Redesigning a nanobody against a DUF3224 protein

The target was a DUF3224 domain-containing protein from Paraglaciecola: MQNLTGQFQIKDWQETTQSEYEEGKRSLAKVKLEYSGDIVGTSDLQYLLSYQADGSAEFVGFETIQASVNDISGYLILRHLGQFVNGVASSQFEIIQSSIDDNLIGLKGDFTSGENGVAGYTIHLN

The starting nanobody, numbered sequentially along its chain, was: QVQLVESGGGLVQAEGSLRLSCLVSGDVFSSSSIGWYRQAPGKQREFVARISYRGRIEYADSVRGRFTISKDNSKKTLYLQMGSLQPEDTAVYYCRLDFFSSYWGQGTQVTVSS

This is the structural model for those sequences.
């Protein structure tokens, strides 16, 4: 079985500053995404972001994808650990829950953002 | 959804001035680094100026002293005041916003005649 690949598009981003510090801030973002490729669907996620003074950030979060994978519909829960540097966001994530296929649970993947709110993702099947 | 719309370009004589604007939609402006890039015919897109979300400003050497970048958070608008324009400044000027992703506007043409 090959890796699952595709793209997602940011559809909505609502971010609220939680704390401010001398050299940065912490924010909570509520985000909606639209997935295409091997995963098709929509997701809601929450990121907790720690911004540096230069605008780079590190973030963690959970994502619920309402998805179809291989024509099987259900949900996936992902746990993200990522960073945003110089206009590029990337994350290493793990599927921690699945109603689609138990074999997806525990798989790791990643995404890297491109332009205009689009990112490429890969889920590794080995 | 984040969108960027540039305006204010046009034809101007050498030594003239123009002011570009970039209107940003979406509730991301206060956490974003935002700036200007330009692309002349046959050349790669190059950095012009940027403001970090905390207000730190950076200019390319070729425009320092002639261009002034500023923003108005309440209007979600980025500005580029261009003075002492030369034919070499002729390019399509793009607004770029860095927030989770790099976002680009469609560009606005600036043409400087001799």
């Amino acid at each position: 079985m090959q890796n699952l690949t595709g793209q997602f598009q940011i559809k909505d981003w609502q971010e609220t500053t939680q704390s401010e510090y001398e050299e940065g801030k912490r924010s909570l973002a509520k985000v909606k995404l639209e997935y295409s490729g091997d995963i098709v669907g929509t997701s809601d996620l929450q990121y907790l972001l720690s911004y540096q003074a230069d605008g780079s950030a590190e973030f963690v979060g959970f994502e619920t994808i309402q998805a179809s994978v291989n024509d099987i519909s259900g949900y996936l829960i992902l746990r993200h650990l990522g960073q945003f540097v110089n206009g590029v966001a990337s994350s290493q994530f793990e599927i921690i829950q699945s109603s689609i296929d138990d074999n997806l649970i525990g798989l790791k993947g990643d995404f890297t953002s491109g332009e205009n709110g689009v990112a490429g993702y890969t889920i590794h099947l080995n | 959804q984040v969108q960027l719309v540039e305006s204010g370009g046009g034809l101007v004589q050498a030594e003239g001035s123009l002011r570009l604007s970039c209107l940003v939609s979406g509730d991301v402006f206060s956490s974003s680094s935002i700036g200007w890039y330009r692309q002349a015919p046959g050349k790669q897109r190059e950095f012009v100026a940027r403001i970090s979300y905390r207000g730190r400003i950076e200019y390319a050497d070729s425009v320092r002293g002639r261009f002034t970048i500023s923003k108005d958070n309440s209007k979600k608008t980025l500005y580029l005041q261009m003075g002492s324009l030369q034919p070499e400044d002729t390019a399509v000027y793009y607004c770029r916003l860095d927030f989770f992703s790099s976002y680009w506007g469609q560009g606005t043409q600036v043409t400087v005649s001799s």

Every structure and every effect on binding reported here was a computational prediction, not an experimental measurement.

The first candidate changed the nanobody's Y to R at position 53, in CDR2, and F to V at position 100, in CDR3. Y53 had rested against target K25, Y51 and G55 and hydrogen-bonded to the Q52 backbone. F100 had sat among target F8, I10, W13, Y47, A89 and F111, its backbone bonded to A89 and S113. The modelled interaction became much weaker, with no reliable placement of the nanobody. Losing aromatic packing at two sites probably contributed, though their shares could not be separated.

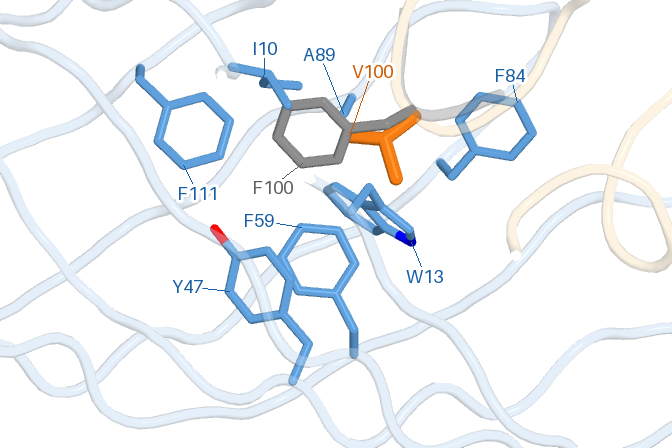
F to V at position 100, with the old side chain gray, the new one orange and target residues, including I10, W13 and F111, blue. Throughout, dashed lines are the polar contacts of just the one model drawn; the text goes by what most predictions agree on, which may be fewer bonds.

Returning to the starting design, the next candidate combined S to A at position 30, in CDR1, with F to K at position 100. S30 had only grazed target K25, while F100 had occupied the hydrophobic pocket beside target W13. The calculation strongly disfavored the pair and found no dependable complex. A charged lysine in such nonpolar surroundings was the likelier cause.

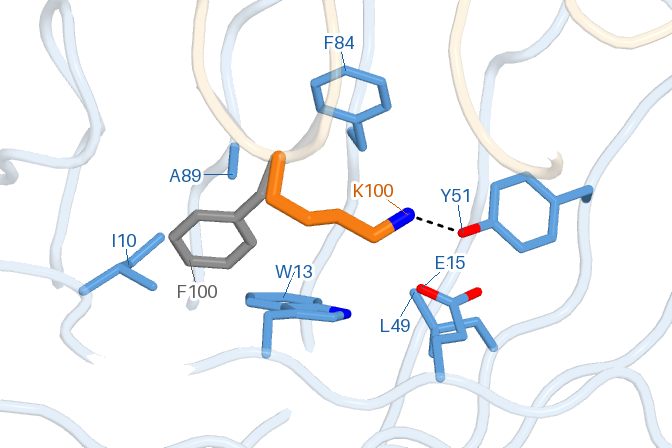
F to K at position 100, near target I10, W13 and F84.

Y to N at position 53 was then joined by D to P at position 98 and F to Y at position 99. Y53 had lain against target K25 and Y51, D98 against target G87, and F99 against target W13. By the model, binding became far less likely, and the new contacts were uncertain. Asparagine may have offered too little packing surface, or proline may have distorted CDR3.

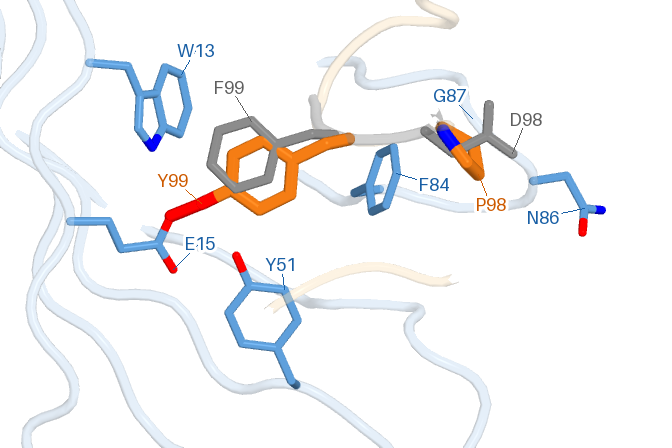
F to Y at position 99 and D to P at position 98, near target W13, F84 and G87.

Another candidate carried D to E at position 27, R to V at position 54 and F to M at position 100. D27 had no lasting partner, R54 had bonded to the target's E22 backbone and touched A53, and F100 had occupied the pocket. The modelled interaction weakened. V54 still touched target A53 but lacked the hydrogen bond, while M100 met target W13, L49, F59 and F84 without the former backbone bonds. These missing bonds plausibly outweighed the new packing, and E27 remained unengaged.

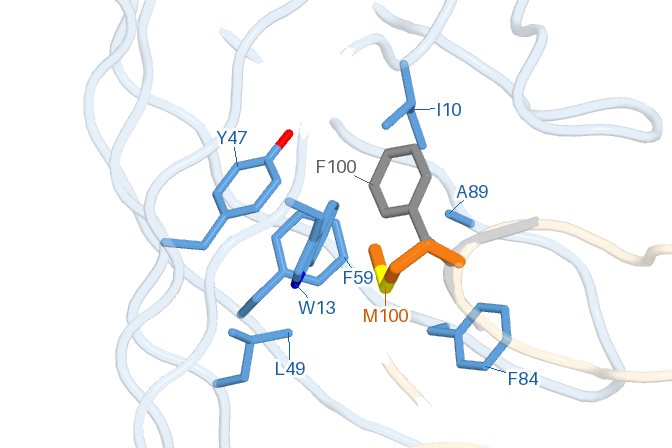
F to M at position 100, among target W13, L49, F59 and F84.

Next came R to K at position 96, S to G at position 102 and Y to R at position 103, all in CDR3. R96 had bonded to the backbone of target N86, S102 had paired backbone to backbone with target G87 and N116, and Y103 had covered target N116 and G117. The candidate was heavily disfavored by the calculation, which could not settle on a complex. Glycine may have loosened the paired backbone just as the neighboring contacts were disturbed.

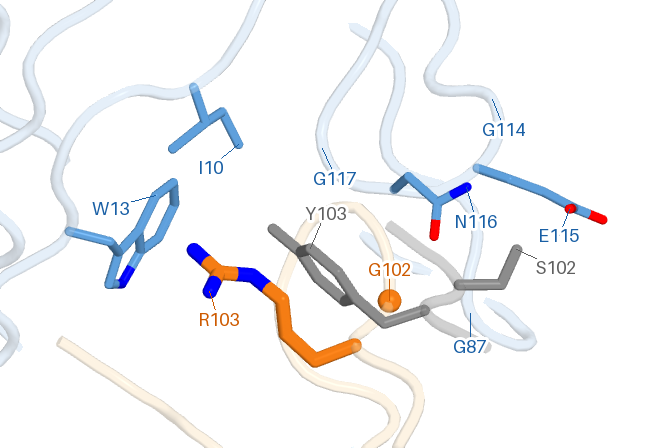
S to G at position 102 and Y to R at position 103, near target G87, N116 and G117.

D to S at position 98, F to L at position 100 and Y to R at position 103 were tried together. The original residues had contacted the target at G87, the pocket, and N116 and G117, respectively. Predicted binding fell sharply, leaving no trustworthy arrangement to inspect. Keeping position 100 hydrophobic was evidently insufficient in this combination.

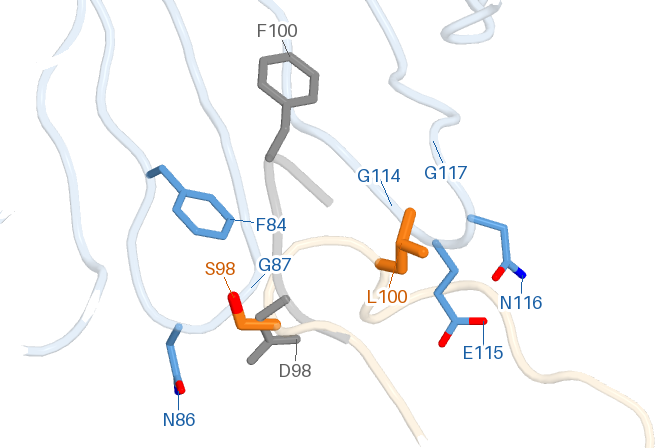
F to L at position 100 and D to S at position 98, overlaid on the earlier design's pose near target F84, N86 and G87.

A single CDR1 mutation followed, S to T at position 33, where serine had made no consistent contact with the target. The modelled interaction grew stronger, and this candidate became the current lead. T33 brushed target D54 and G55. Its added methyl group may have improved the fit or steadied the loop, since such light contacts explained little by themselves.

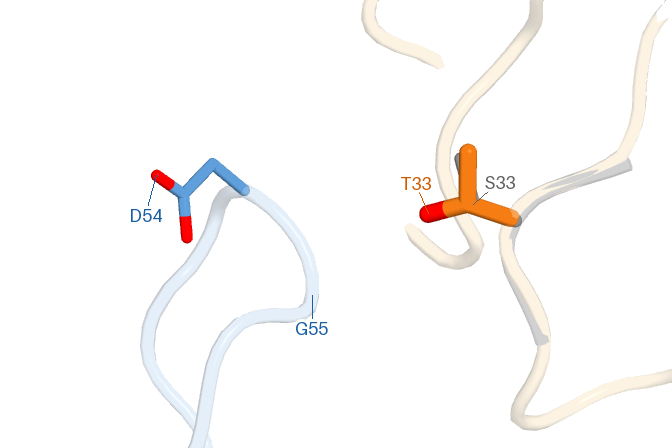
S to T at position 33, beside target D54 and G55.

With T33 retained, the next candidate introduced S to Q at position 31, D to Q at position 98 and S to L at position 101. S31 had hydrogen-bonded to target K25, D98 had touched target G87, and S101 had bonded to the target backbone at G114, N116 and G117. The model judged binding much less likely and gave no reliable complex. One plausible cause was that leucine lacked the hydroxyl with which S101 had held the target's backbone.

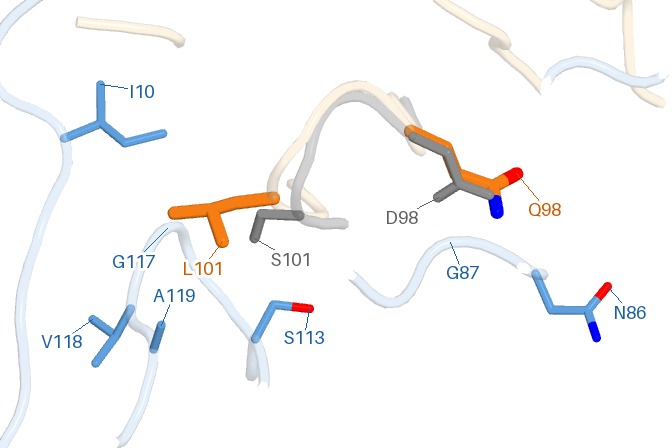
S to L at position 101 and D to Q at position 98, near target G87, S113 and G117.

In CDR2, S to H at position 52 was paired with R to W at position 54. S52 had skimmed target A53 and D54, and R54 had reached target A53 and the E22 backbone. The calculation disfavored the pair relative to the current lead. H52 gained a bond to the target's D54 backbone, while W54 kept only the contact with target A53. The new bond apparently did not repay the loss of the old one or the added bulk.

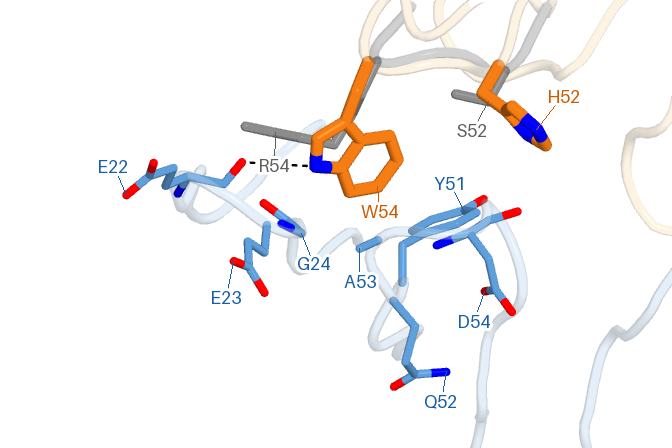
R to W at position 54 and S to H at position 52, near target E22, A53 and D54.

The following candidate changed R to L at position 56, F to V at position 99 and S to A at position 102. R56 had lightly met target D54, F99 had leaned on target W13 and E15, and S102 had made backbone bonds with target G87 and N116. The calculation favored it, and all three mutations entered the current lead.

V99 still met target W13, A102 preserved the backbone pairing, and L56 had no regular partner. Elsewhere, F100 added packing against target S113 and A119, and S31 now bonded to target K25 through its own backbone. However, D98 left target G87, and S101 lost its bond to target G114. Smaller neighbors may have let CDR3 settle differently, but no single mutation could be credited.

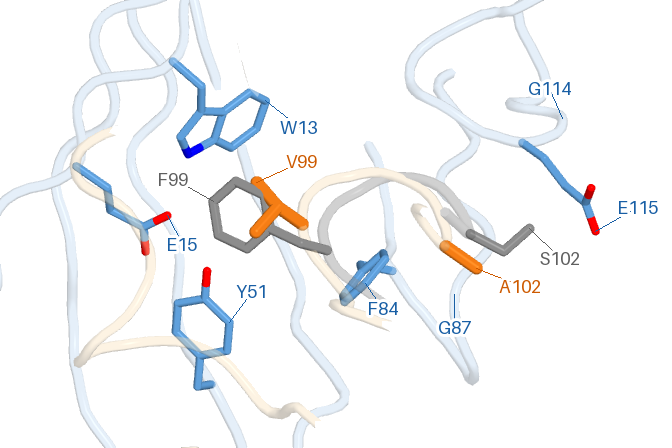
S to A at position 102 and F to V at position 99, near target W13, E15 and G87.

That lead received R to W at position 54, F to V at position 100 and S to Y at position 101. R54 had bonded to the target's E22 backbone, F100 had filled the pocket, and S101 had touched target E115 and bonded to the N116 and G117 backbone. The modelled interaction was far weaker, with no well-defined complex. Tyrosine may have been too large for the serine's site, although either companion mutation could have contributed.

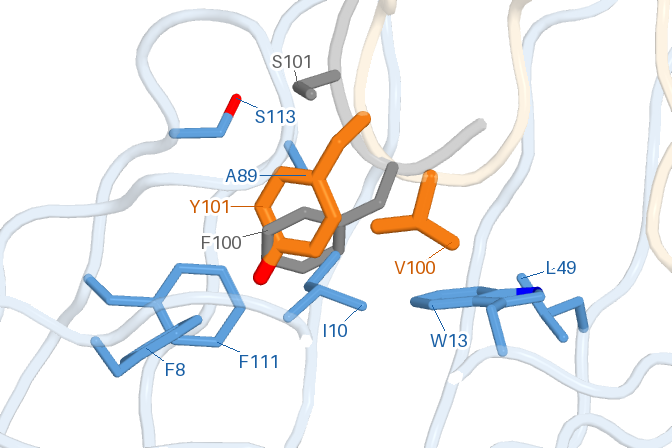
F to V at position 100 and S to Y at position 101, near target I10, W13 and S113.

S to T at position 52 was next combined with F to G at position 100. S52 had no persistent contact in the current lead, whereas F100 had packed against target F8, I10, W13, Y47, A89, F111, S113 and A119. By the model, this candidate was more likely to bind, and it became the current lead.

G100 only grazed target I10, W13, F84 and A89, and T52 found no stable partner. A102 gained packing against target G87, while the nanobody's V28 and S101 lost theirs against target W13 and E115, respectively. The contacts did not explain the gain. Glycine might have allowed a more comfortable loop conformation, or threonine might have steadied CDR2.

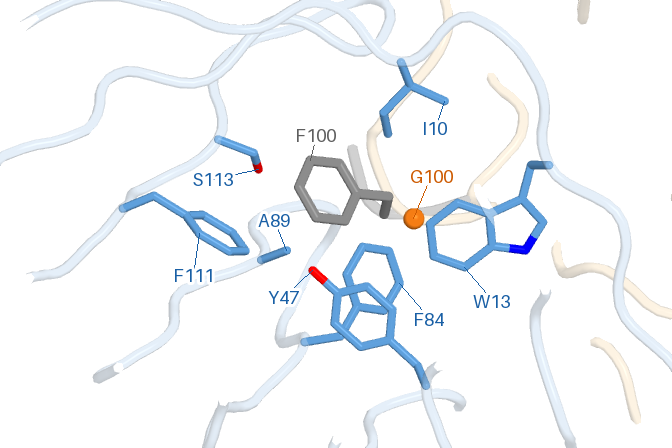
F to G at position 100, with target I10, W13, F84 and A89.

The next mutations were S to K at position 31, Y to M at position 53 and D to F at position 98. The S31 backbone had bonded to target K25, Y53 had lain across target K25, Y51, Q52 and G55, and D98 had touched target F84. The calculation strongly disfavored the set and could not place it reliably. Methionine could not reproduce the tyrosine's hydrogen bond, and lysine near target K25 may have added repulsion.

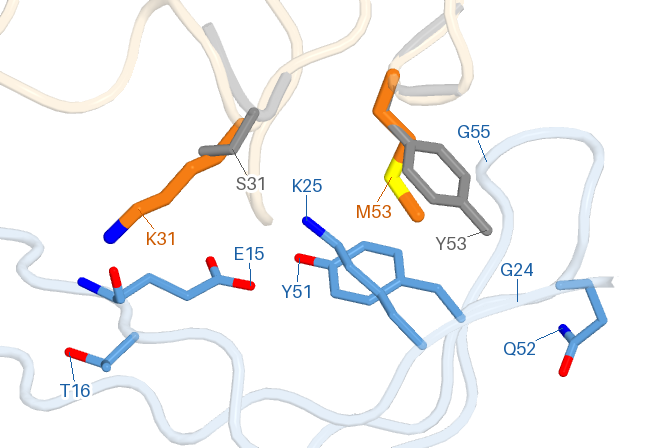
Y to M at position 53 and S to K at position 31, overlaid on the earlier design's pose near target K25, Y51 and Q52.

Another candidate brought S to E at position 31, V to E at position 99 and G to V at position 100. S31 had bonded to target K25, V99 had rested on target W13, and G100 had skimmed the pocket. Binding became much less likely by the model, and no convincing complex emerged. Glutamates near the target's W13 and acidic E15 may have been costly, as may a branched residue in place of flexible glycine.

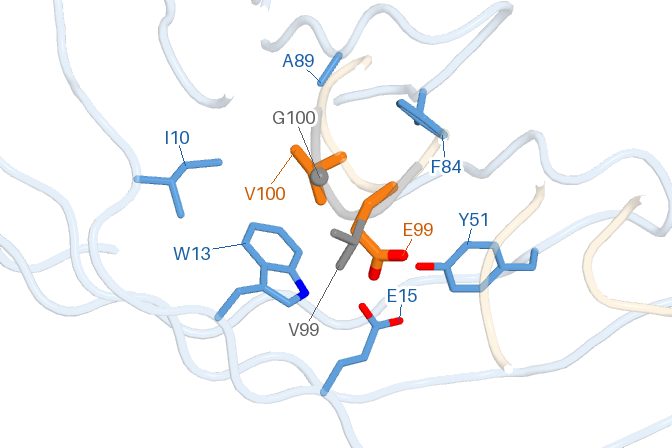
G to V at position 100 and V to E at position 99, near target W13, E15 and F84.

V to L at position 28, S to I at position 31 and R to K at position 54 were then tested. V28 had just reached target W13, the S31 backbone had bonded to target K25, and R54 had engaged target A53 and the E22 backbone. The modelled interaction strengthened, and all three were carried into the current lead.

L28 now packed against target W13, and I31 lay against target E15 while keeping its backbone bond. K54 stayed on target A53 and bonded to the Y21 backbone instead. The larger aliphatic side chains in CDR1 probably added useful surface while lysine preserved a hydrogen-bond donor, although the effects were not isolated.

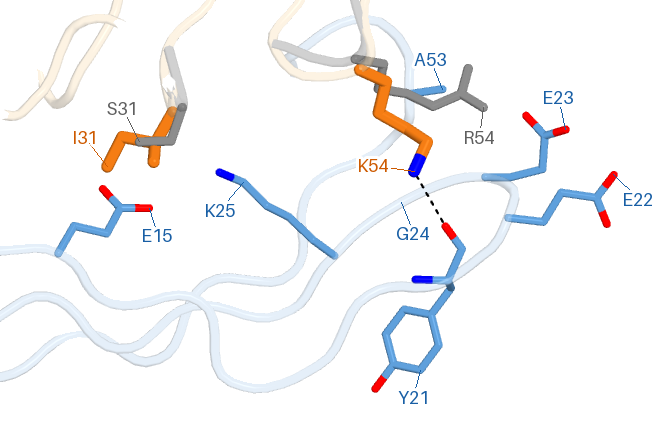
R to K at position 54 and S to I at position 31, near target E15, Y21, K25 and A53.

The following candidate had T to S at position 33, Y to Q at position 53 and K to Y at position 54. T33 had brushed target G55, Y53 had covered target K25, Y51, Q52, A53 and G55, and K54 had bonded to the target's Y21 backbone. The modelled interaction became much weaker. S33 lost contact, and Q53 made only glancing contacts without the bond to target Q52. Y54 bonded to the target backbone at G24 and K25 and packed there and on Q52 and A53, while D98 regained target G87. These gains apparently could not replace Y53 and T33.

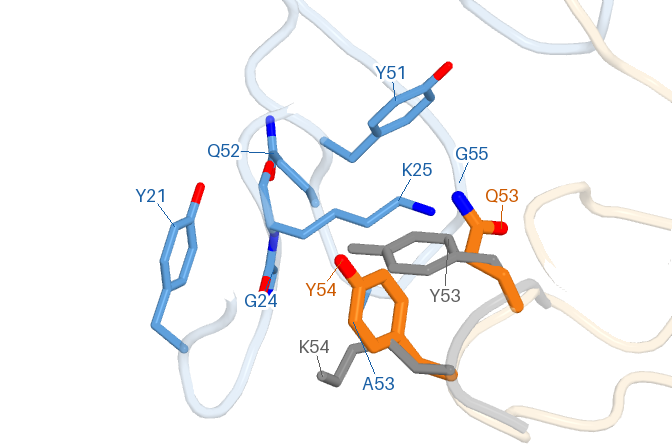
K to Y at position 54 and Y to Q at position 53, near target G24, K25 and Y51.

D to L at position 98 was paired with A to Y at position 102. D98 had touched target F84, and A102 had sat against target G87, pairing with its backbone and that of N116. The calculation disfavored the candidate. L98 reached target F84, N86 and G87, and Y102 kept the pairing while adding target V88, G114 and E115. K54 also gained target G24, but S101 exchanged its bond to target N116 for one to G114. The added bulk may have nudged CDR3 out of its preferred position despite the extra contacts.

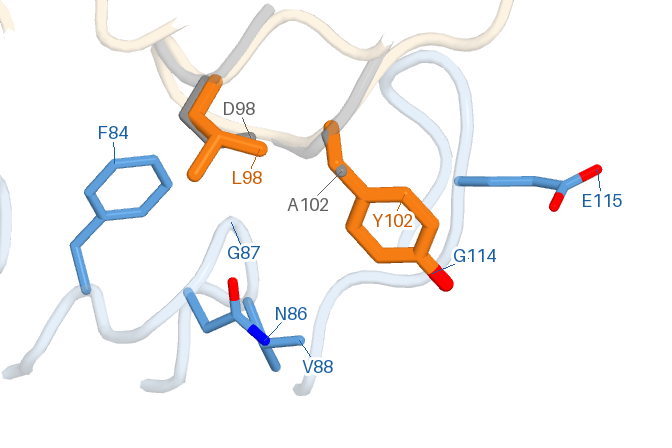
A to Y at position 102 and D to L at position 98, near target F84, G87 and V88.

G to A at position 100 was tried with S to R at position 101. G100 had lightly touched the pocket, and S101 had bonded to the target backbone at N116 and G117. The model rated binding far less likely and yielded no dependable structure. Arginine probably could not fit where serine had, though the loss of glycine may also have mattered.

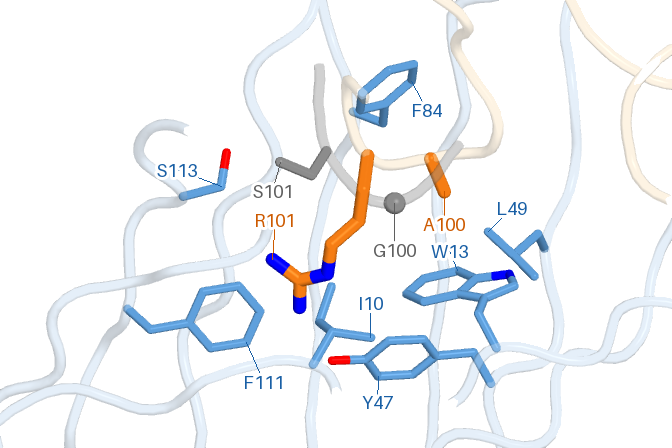
S to R at position 101 and G to A at position 100, near target I10, W13 and S113.

The best design overall carried L28, I31, T33, T52, K54, L56, V99, G100 and A102. Its interface was confidently predicted, and its modelled interaction was much stronger than that of the start. Its sequence was: QVQLVESGGGLVQAEGSLRLSCLVSGDLFSISTIGWYRQAPGKQREFVARITYKGLIEYADSVRGRFTISKDNSKKTLYLQMGSLQPEDTAVYYCRLDVGSAYWGQGTQVTVSS

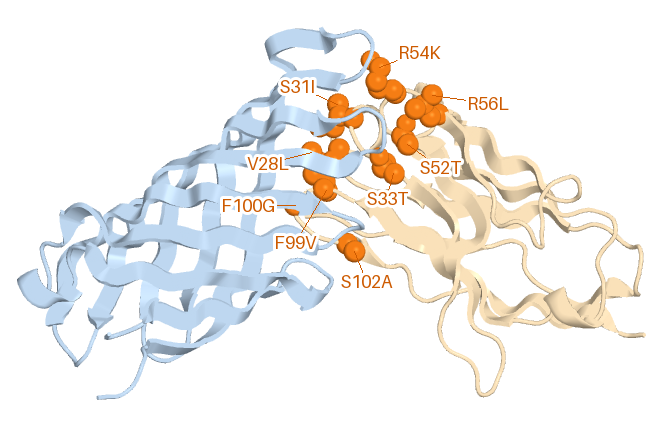
The whole final complex, with the target pale blue, the nanobody pale orange and side chains that differ from the start as orange spheres.

The predictions favored a binder that hydrogen-bonded to the target's exposed backbone in two regions. In one, nanobody Y53 supplied a ring against target K25 and Y51 and a bond to Q52, beside a long, flexible donor such as lysine at position 54. In the other, a small hydroxyl-bearing S101 and a compact A102 engaged target G87, N116 and G117. They were supported by R96 at target N86, D98 at target F84, Y103 at target N116 and G117, and framework W104 at target E115.

Around these anchors, the calculation favored aliphatic side chains at nanobody positions 28, 31 and 99, facing target W13 and E15, and threonine at position 33, the only mutation tested alone. Filling the hydrophobic pocket was not required, since both phenylalanine and glycine at position 100 appeared in leads, although candidates with other replacements there were disfavored. The predictions argued against replacing Y53, D98 or Y103, enlarging S101 or A102, and placing charges at positions 99 or 100, with each warning resting on combined mutations.